# Mutational analysis of a nanobody designed against a Streptomyces glutaredoxin-like protein

The target was a glutaredoxin-like protein from Streptomyces, possibly a single domain of it. The binding site spanned strands, a helical surface and adjoining loops. All structures and effects reported here were computed rather than measured.

Target sequence: MQGTLTMYSTTWCGYCRRLKSQLDREGISYVEINIEEDPQSAAFVEKANNGNQTVPTVLVVPPNGGENIVMTNPSLAQVKQALAI

Starting nanobody: QVQLQESGGGLVQAGGSLRLSCAASGSTGDIIWMGWYRQAPGKEREFVAAIIGSINTQYADSVKGRFTISRDNAKNTVYLQMNSLKPEDTAVYYCAVITLSSLTSEYWGQGTQVTVSS

Co-folded model of the target and the binder:
């Protein structure tokens, strides 16, 4: 039951820190990418957010493939639902 | 639009190694996620490994420590080095990518067969 969860963040983003803490507490695996250090990831976030670099933005690629889910500032529950857990 | 070409599959004895390649062509400038899925007969397709952006990787628990994903950014090619292969790794392996132009869907290869004999 493992797809990928990518969290796009910045180092001082409060909402990012909160979501990361919740994911860590639940033992949910993810990759964190700081968009200040990765221009391609910043472009992704801008595309997902109508030109804004809004973080946290997450990309969920489901464990069996299929439709990917992009969410801006999601709750832990929304992330878990997208991961089907 | 992106076209994917997998290669490197084949028959190998348990404990052996294979290296899969997936070359992306077409509109490849904006690939943000490259990865591998596999599907064994009678089972659901399952995630194997991905490289996100340039260097960040994630692996399924069943392959962690045995498989290594890597990417040649200049060639838009992703590799899956599979070591210590087991019969349960037998499957068709599919390459998949996500681009900035198509965030909600993946481009898929046609798959390459990996068969691990005991």
């Amino acid at each position: 039951m493992q797809g990928t969860l990518t969290m796009y963040s910045t180092t001082w983003c409060g909402y990012c820190r909160r979501l990361k803490s919740q994911l860590d507490r639940e033992g949910i695996s993810y990759v964190e990418i700081n968009i200040e250090e990765d221009p391609q990831s910043a472009a992704f976030v801008e595309k997902a957010n109508n030109g804004n670099q809004t973080v946290p933005t997450v990309l969920v690629v489901p464990p069996n493939g299929g439709e990917n889910i992009v969410m801006t500032n999601p709750s832990l529950a929304q992330v878990k639902q997208a991961l089907a857990i | 639009q992106v076209q994917l070409q997998e290669s490197g599959g084949g028959l190998v004895q348990a404990g052996g190694s294979l290296r899969l390649s997936c070359a992306a062509s077409g509109s490849t400038g904006d690939i943000i996620w490259m990865g591998w899925y596999r599907q064994a007969p009678g089972k659901e397709r399952e995630f194997v490994a991905a490289i996100i952006g340039s260097i960040n990787t994630q692996y399924a628990d069943s392959v962690k420590g045995r498989f290594t994903i890597s990417r040649d950014n200049a060639k838009n090619t992703v590799y899956l080095q599979m070591n210590s292969l087991k019969p349960e790794d037998t499957a068709v392996y599919y390459c998949a990518v996500i681009t900035l132009s198509s965030l909600t869907s993946e481009y898929w290869g046609q798959g390459t067969q990996v068969t691990v004999s005991s």

Residues are numbered sequentially along each chain, not by an antibody scheme. All mutations were made in the nanobody, and each mutant was compared with the working design, the best obtained up to that point.

## 1. Thr104 to Gly and Glu106 to Gln

In CDR3, Thr104 shared a backbone hydrogen bond with target Asn68, and Glu106 bonded to the backbone of target Gly66. Of the starting design and this mutant, the better predicted binder was the mutant, which became the working design.

Gly104 kept the backbone bond, which needs no side chain, while Gln106 bonded to Asn68. A neutral amide may suit a loop containing target Glu67 better than a carboxylate, but neither mutation was tested alone.

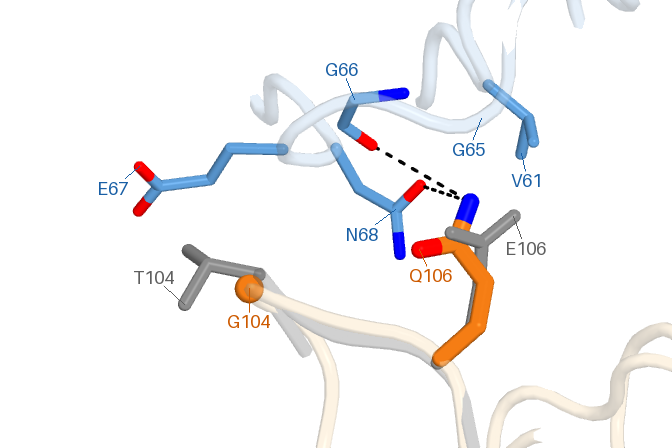
Thr104 to Gly and Glu106 to Gln near target Gly66, Glu67 and Asn68, with old side chains gray, new ones orange and target residues blue. Dashes in these pictures mark polar contacts in a single prediction; some don't hold up in repeat predictions, and the text doesn't count them.

## 2. Gly29 to Ser and Ile98 to Val

Gly29 in CDR1 grazed target Gln40, and Ile98 in CDR3 packed against target Val61. Predicted binding was level with the working design, which was retained.

Ser29 formed a backbone hydrogen bond to Gln40, while Val98 only brushed Val61 and Asn68. A slightly smaller hydrophobic residue was apparently tolerated at 98.

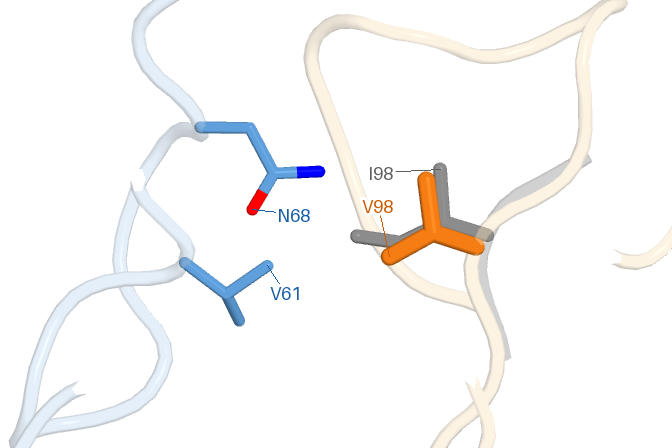
Ile98 to Val beside target Val61 and Asn68.

## 3. Asp30 to Pro and Ser101 to Gly

Asp30 in CDR1 and Ser101 in CDR3 had only marginal contact with target Gln40 and Lys47, respectively. The mutant was predicted to bind no differently and was set aside.

Pro30 packed on Gln40 as nanobody Ile32 lost that contact, and Gly101 remained peripheral. One contact may simply have replaced another.

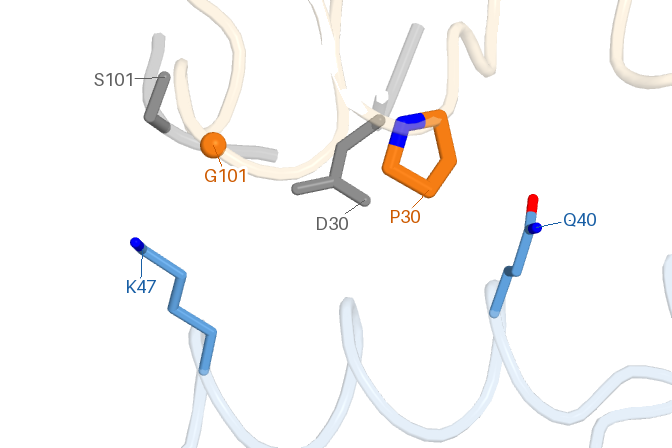
Asp30 to Pro and Ser101 to Gly with target Gln40 and Lys47.

## 4. Gly29 to Ser

Gly29, at the fringe near target Gln40, was now mutated alone. Neither mutant nor working design emerged as the better predicted binder, so glycine stayed.

The backbone bond to Gln40 reappeared, suggesting that it was worth little, perhaps because water serves equally well at an exposed edge.

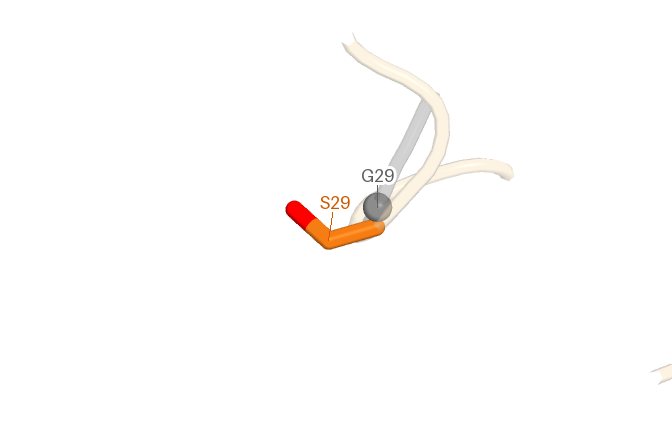
Gly29 to Ser, with no target residue close enough to be drawn.

## 5. Leu103 to Ile

Leu103 in CDR3 packed on target Phe44 and bonded through its backbone to target Asn68. Computed binding stayed flat, and the mutation was not adopted.

Ile103 preserved both interactions, as might be expected of an equally hydrophobic isomer.

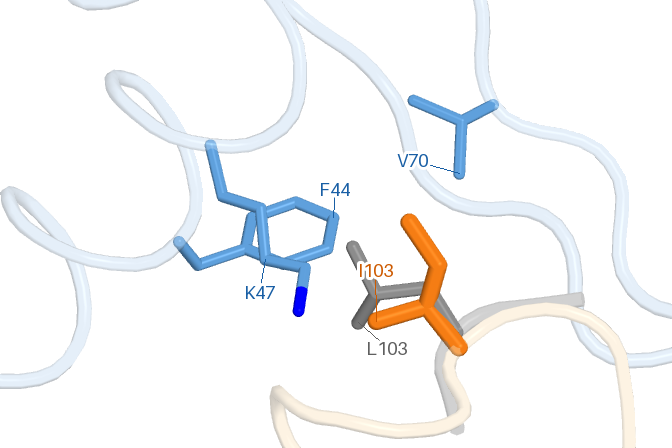
Leu103 to Ile among target Phe44, Lys47 and Val70.

## 6. Ile31 to Asn

Ile31 in CDR1 scarcely reached target Gln40. The modelled interface bound about as well after mutation, and the working design stood.

Asn31 was just as remote, which probably explains why exchanging a hydrophobic side chain for a polar one mattered so little.

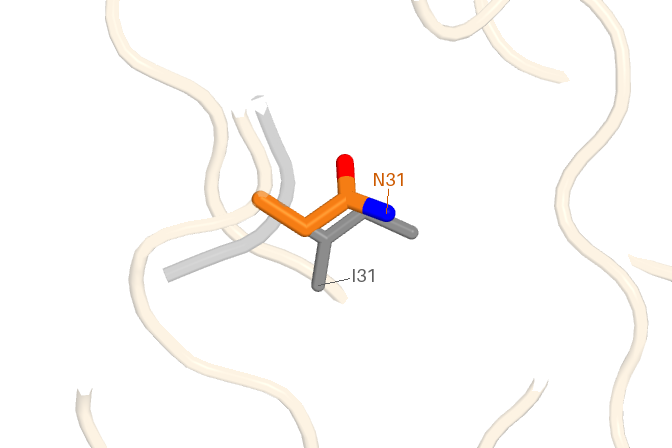
Ile31 to Asn, with no target residue near enough to be shown.

## 7. Ser101 to Ala

Ser101 lay in glancing contact with target Lys47. The predictions favored neither version, and serine was kept.

Ala101 made the same faint contact, implying that the hydroxyl contributed little.

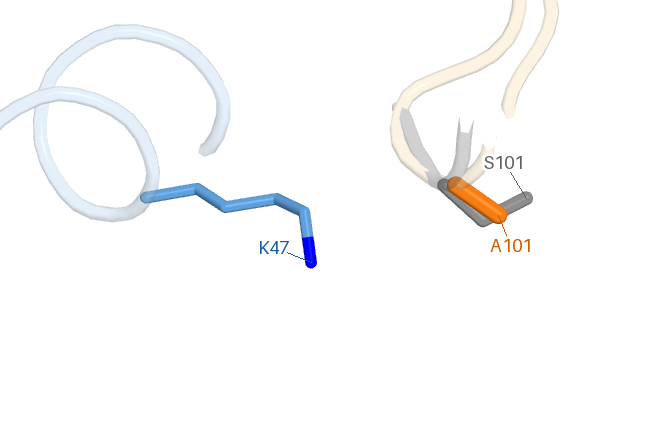
Ser101 to Ala near target Lys47.

## 8. Ile98 to Phe

Ile98 rested against target Val61. Predicted binding fell relative to the working design, and the mutant was discarded.

Phe98 packed on both Val61 and Asn68, but nanobody Leu103 lost its backbone bond to Asn68. The ring may have been too bulky, disturbing the fit of CDR3 against the target loop.

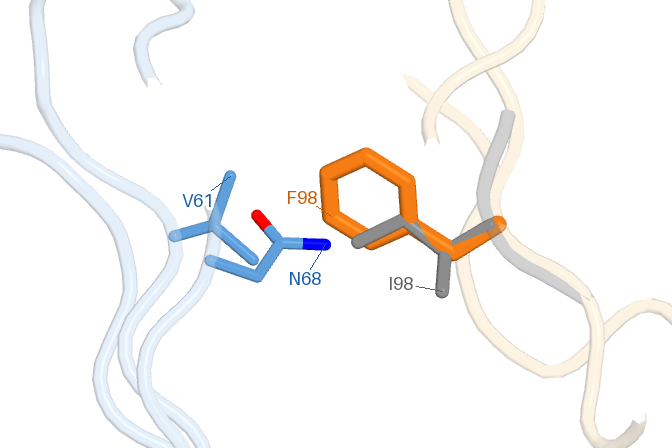
Ile98 to Phe beside target Val61 and Asn68.

## 9. Asp30 to Gly and Asn56 to Arg

Asp30 grazed target Gln40, while Asn56 in CDR2 packed on target Val31. The mutant was expected to bind much as before and was not carried forward.

Gly30 stayed marginal. Arg56 extended its packing to target Ile33 and bonded to the backbone of target Glu32, but nanobody Ile32 and Phe47 lost contacts, possibly offsetting these additions.

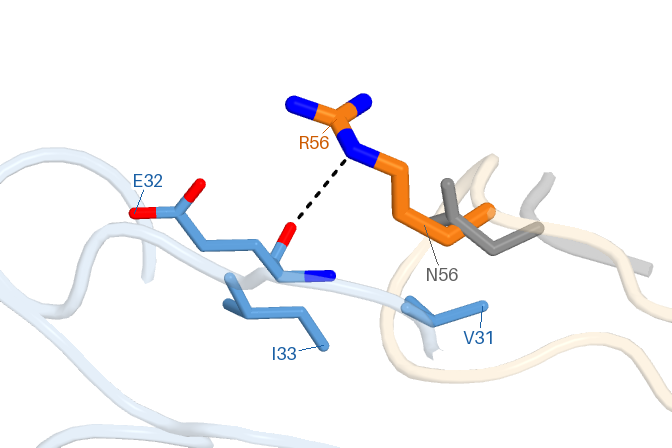
Asn56 to Arg with target Val31, Glu32 and Ile33.

## 10. Trp33 to Val

Trp33 in CDR1 hydrogen-bonded to target Thr4 and packed on it and on target Val61. The working design was the better predicted binder of the two and was retained.

Val33 gave up these contacts and only brushed target Leu59, while nanobody Tyr37 lost its bond to the backbone of target Pro62. Valine, short and branched near the backbone, may have fitted the vacated space poorly.

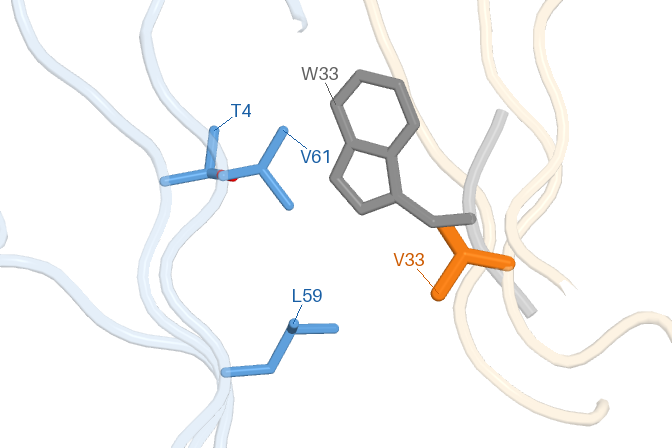
Trp33 to Val facing target Thr4, Leu59 and Val61.

## 11. Asn56 to Trp and Leu103 to Ile

Asn56 lay on target Val31, while Leu103 contacted target Phe44 and Asn68. Predicted binding rose, and both mutations entered the working design.

Trp56 covered target Val31, Ile33 and Asp38, and nearby nanobody Ser54 gained a hydrogen bond to Asp38. Ile103 added packing on target Lys47. Since Leu103 to Ile alone had been neutral, tryptophan was the likelier cause, its broad ring plausibly shielding the hydrophobic strand residues.

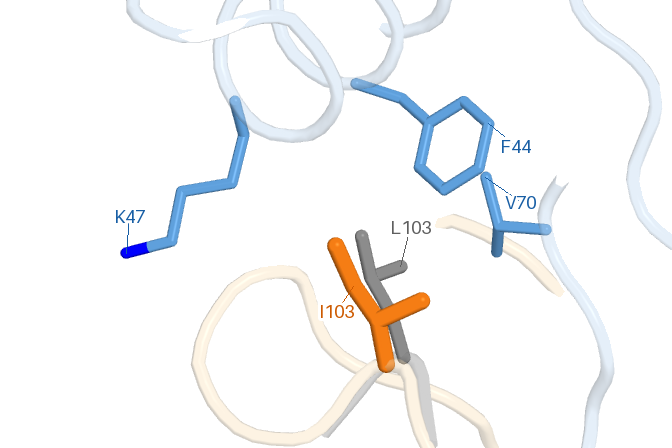
Leu103 to Ile with target Phe44, Lys47 and Val70.

## 12. Ile98 to Thr and Ser105 to Gly

Ile98 packed on target Val61, and Ser105 in CDR3 bonded through its backbone to target Asn68. The modelled interface bound less well, so neither mutation was kept.

Gly105 preserved the backbone bond, while Thr98 exchanged packing on Val61 for a hydrogen bond to Asn68. Lost hydrophobic contact or a more flexible loop could each have been responsible.

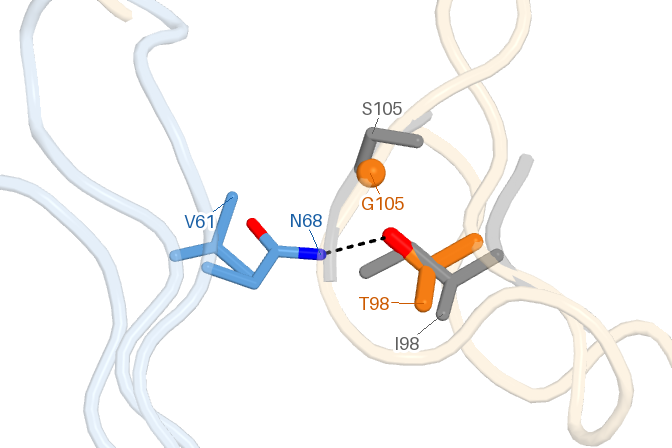
Ile98 to Thr and Ser105 to Gly near target Val61 and Asn68.

## 13. Trp56 to Gly and Ile98 to Thr

Trp56 lay across target Val31, Ile33 and Asp38, and Ile98 against target Val61. Between this mutant and the working design, the prediction favored the latter, which stayed in place.

Gly56 hardly reached Val31. Thr98 again bonded to target Asn68, while nanobody Ser105 and Gln106 lost their bonds to that loop. Both mutations removed hydrophobic packing, a likely cost that could not be apportioned between them.

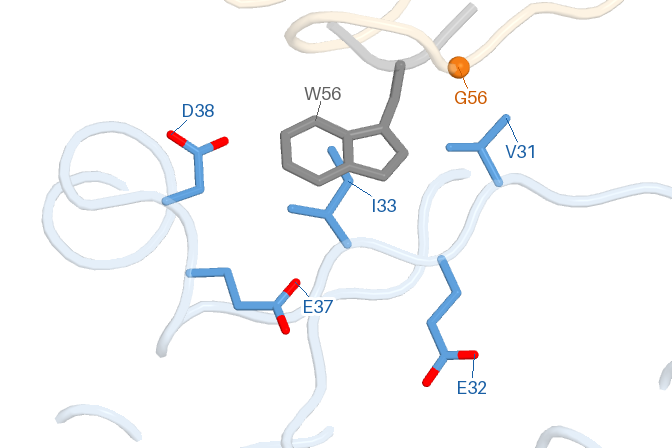
Trp56 to Gly with target Val31, Ile33 and Asp38.

## 14. Ile32 to Tyr

Ile32 in CDR1 packed on target Phe44. Computed binding improved, and the mutant became the working design.

Tyr32 packed on target Tyr8, Gln40, Ser41 and Phe44, and hydrogen-bonded to Tyr8 and Ser41. A ring tipped with a hydroxyl appeared to suit this partly aromatic, partly polar surface. Meanwhile, nanobody Trp33 lost its contacts with target Thr4.

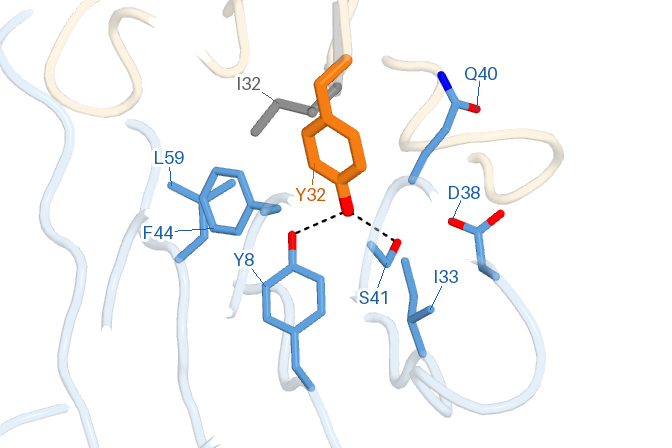
Ile32 to Tyr among target Tyr8, Gln40, Ser41 and Phe44.

## 15. Leu100 to Ser

Leu100 in CDR3 packed on the target helix at Ala43 and Phe44. The mutant was predicted to bind far worse and was discarded.

Ser100 contacted target Lys47 instead. A small polar residue presumably could not cover the hydrophobic helix face, and new contacts elsewhere did not compensate.

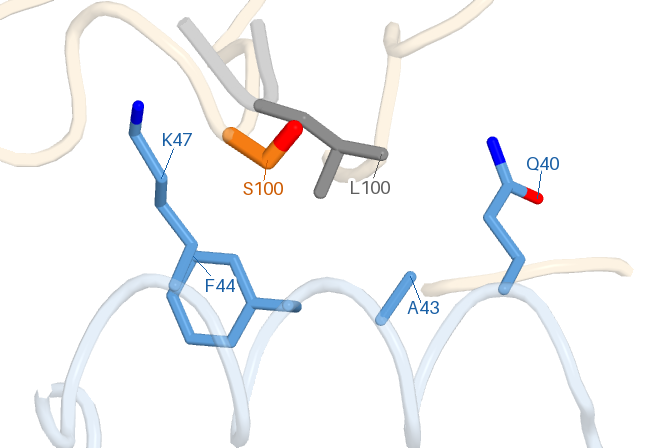
Leu100 to Ser beside target Ala43, Phe44 and Lys47.

## 16. Trp33 to Leu

Trp33 by now packed only on target Val61. Of the two designs, the mutant was the better predicted binder, and it was adopted.

Leu33 only brushed target Leu59. Nanobody Ile98 and Gln106 gained packing on Val61, and Ser54 a backbone bond to target Asp38, although several framework hydrogen bonds were lost. The residue's own contacts did not explain why leucine helped where valine had hurt. Shape may have mattered, or the altered background, in which Trp33 had already lost its hold on target Thr4.

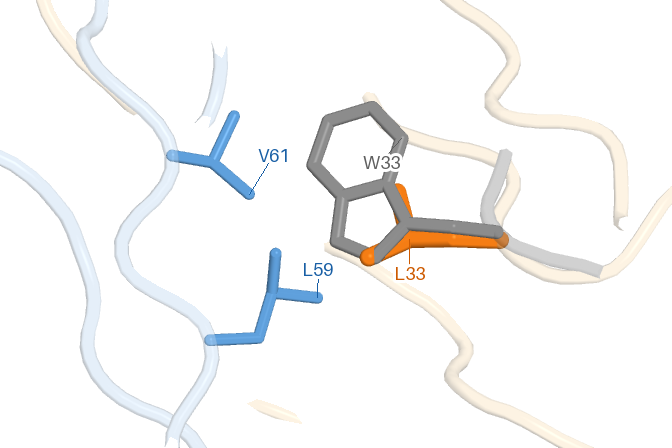
Trp33 to Leu facing target Leu59 and Val61.

## The final design

The best design overall carried Ile32 to Tyr, Trp33 to Leu, Asn56 to Trp, Leu103 to Ile, Thr104 to Gly and Glu106 to Gln. It was predicted to bind far better than the starting nanobody, and its interface was modelled with confidence.

Final nanobody: QVQLQESGGGLVQAGGSLRLSCAASGSTGDIYLMGWYRQAPGKEREFVAAIIGSIWTQYADSVKGRFTISRDNAKNTVYLQMNSLKPEDTAVYYCAVITLSSIGSQYWGQGTQVTVSS

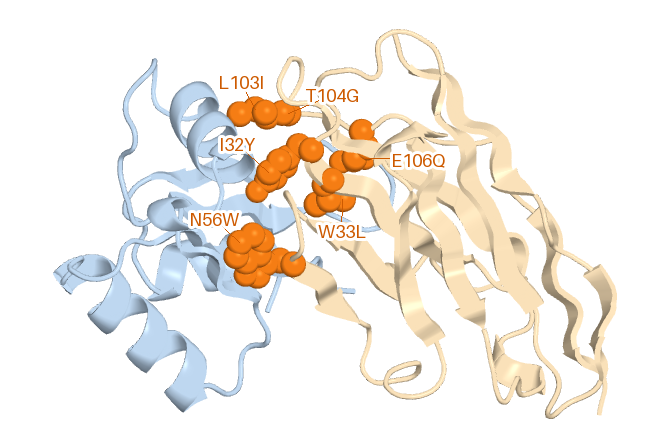
The final complex, with the target pale blue, the nanobody pale orange and side chains that differ from the start as orange spheres.

## What the target favors in a binder

The predictions favored hydrophobic cover of the target helix around Phe44, with leucine at nanobody position 100 and leucine or isoleucine at 103. They also favored tyrosine at 32, reaching target Tyr8 and Ser41, and probably tryptophan at 56, over target Val31 and Ile33. Position 98 appeared to need a medium aliphatic side chain near target Val61. Nanobody residues 103 to 105 held target Asn68 through backbone bonds, and Gly104 with Gln106 was preferred as a pair. Leucine was favored at 33, though only tested with Tyr32 and Trp56 present.

The predictions argued most strongly against serine at 100, and also against phenylalanine at 98, valine at 33 and, less certainly, threonine at 98 and glycine at 56. The mutations tried at peripheral positions 29, 30, 31 and 101 offered no predicted advantage, even when they added a contact.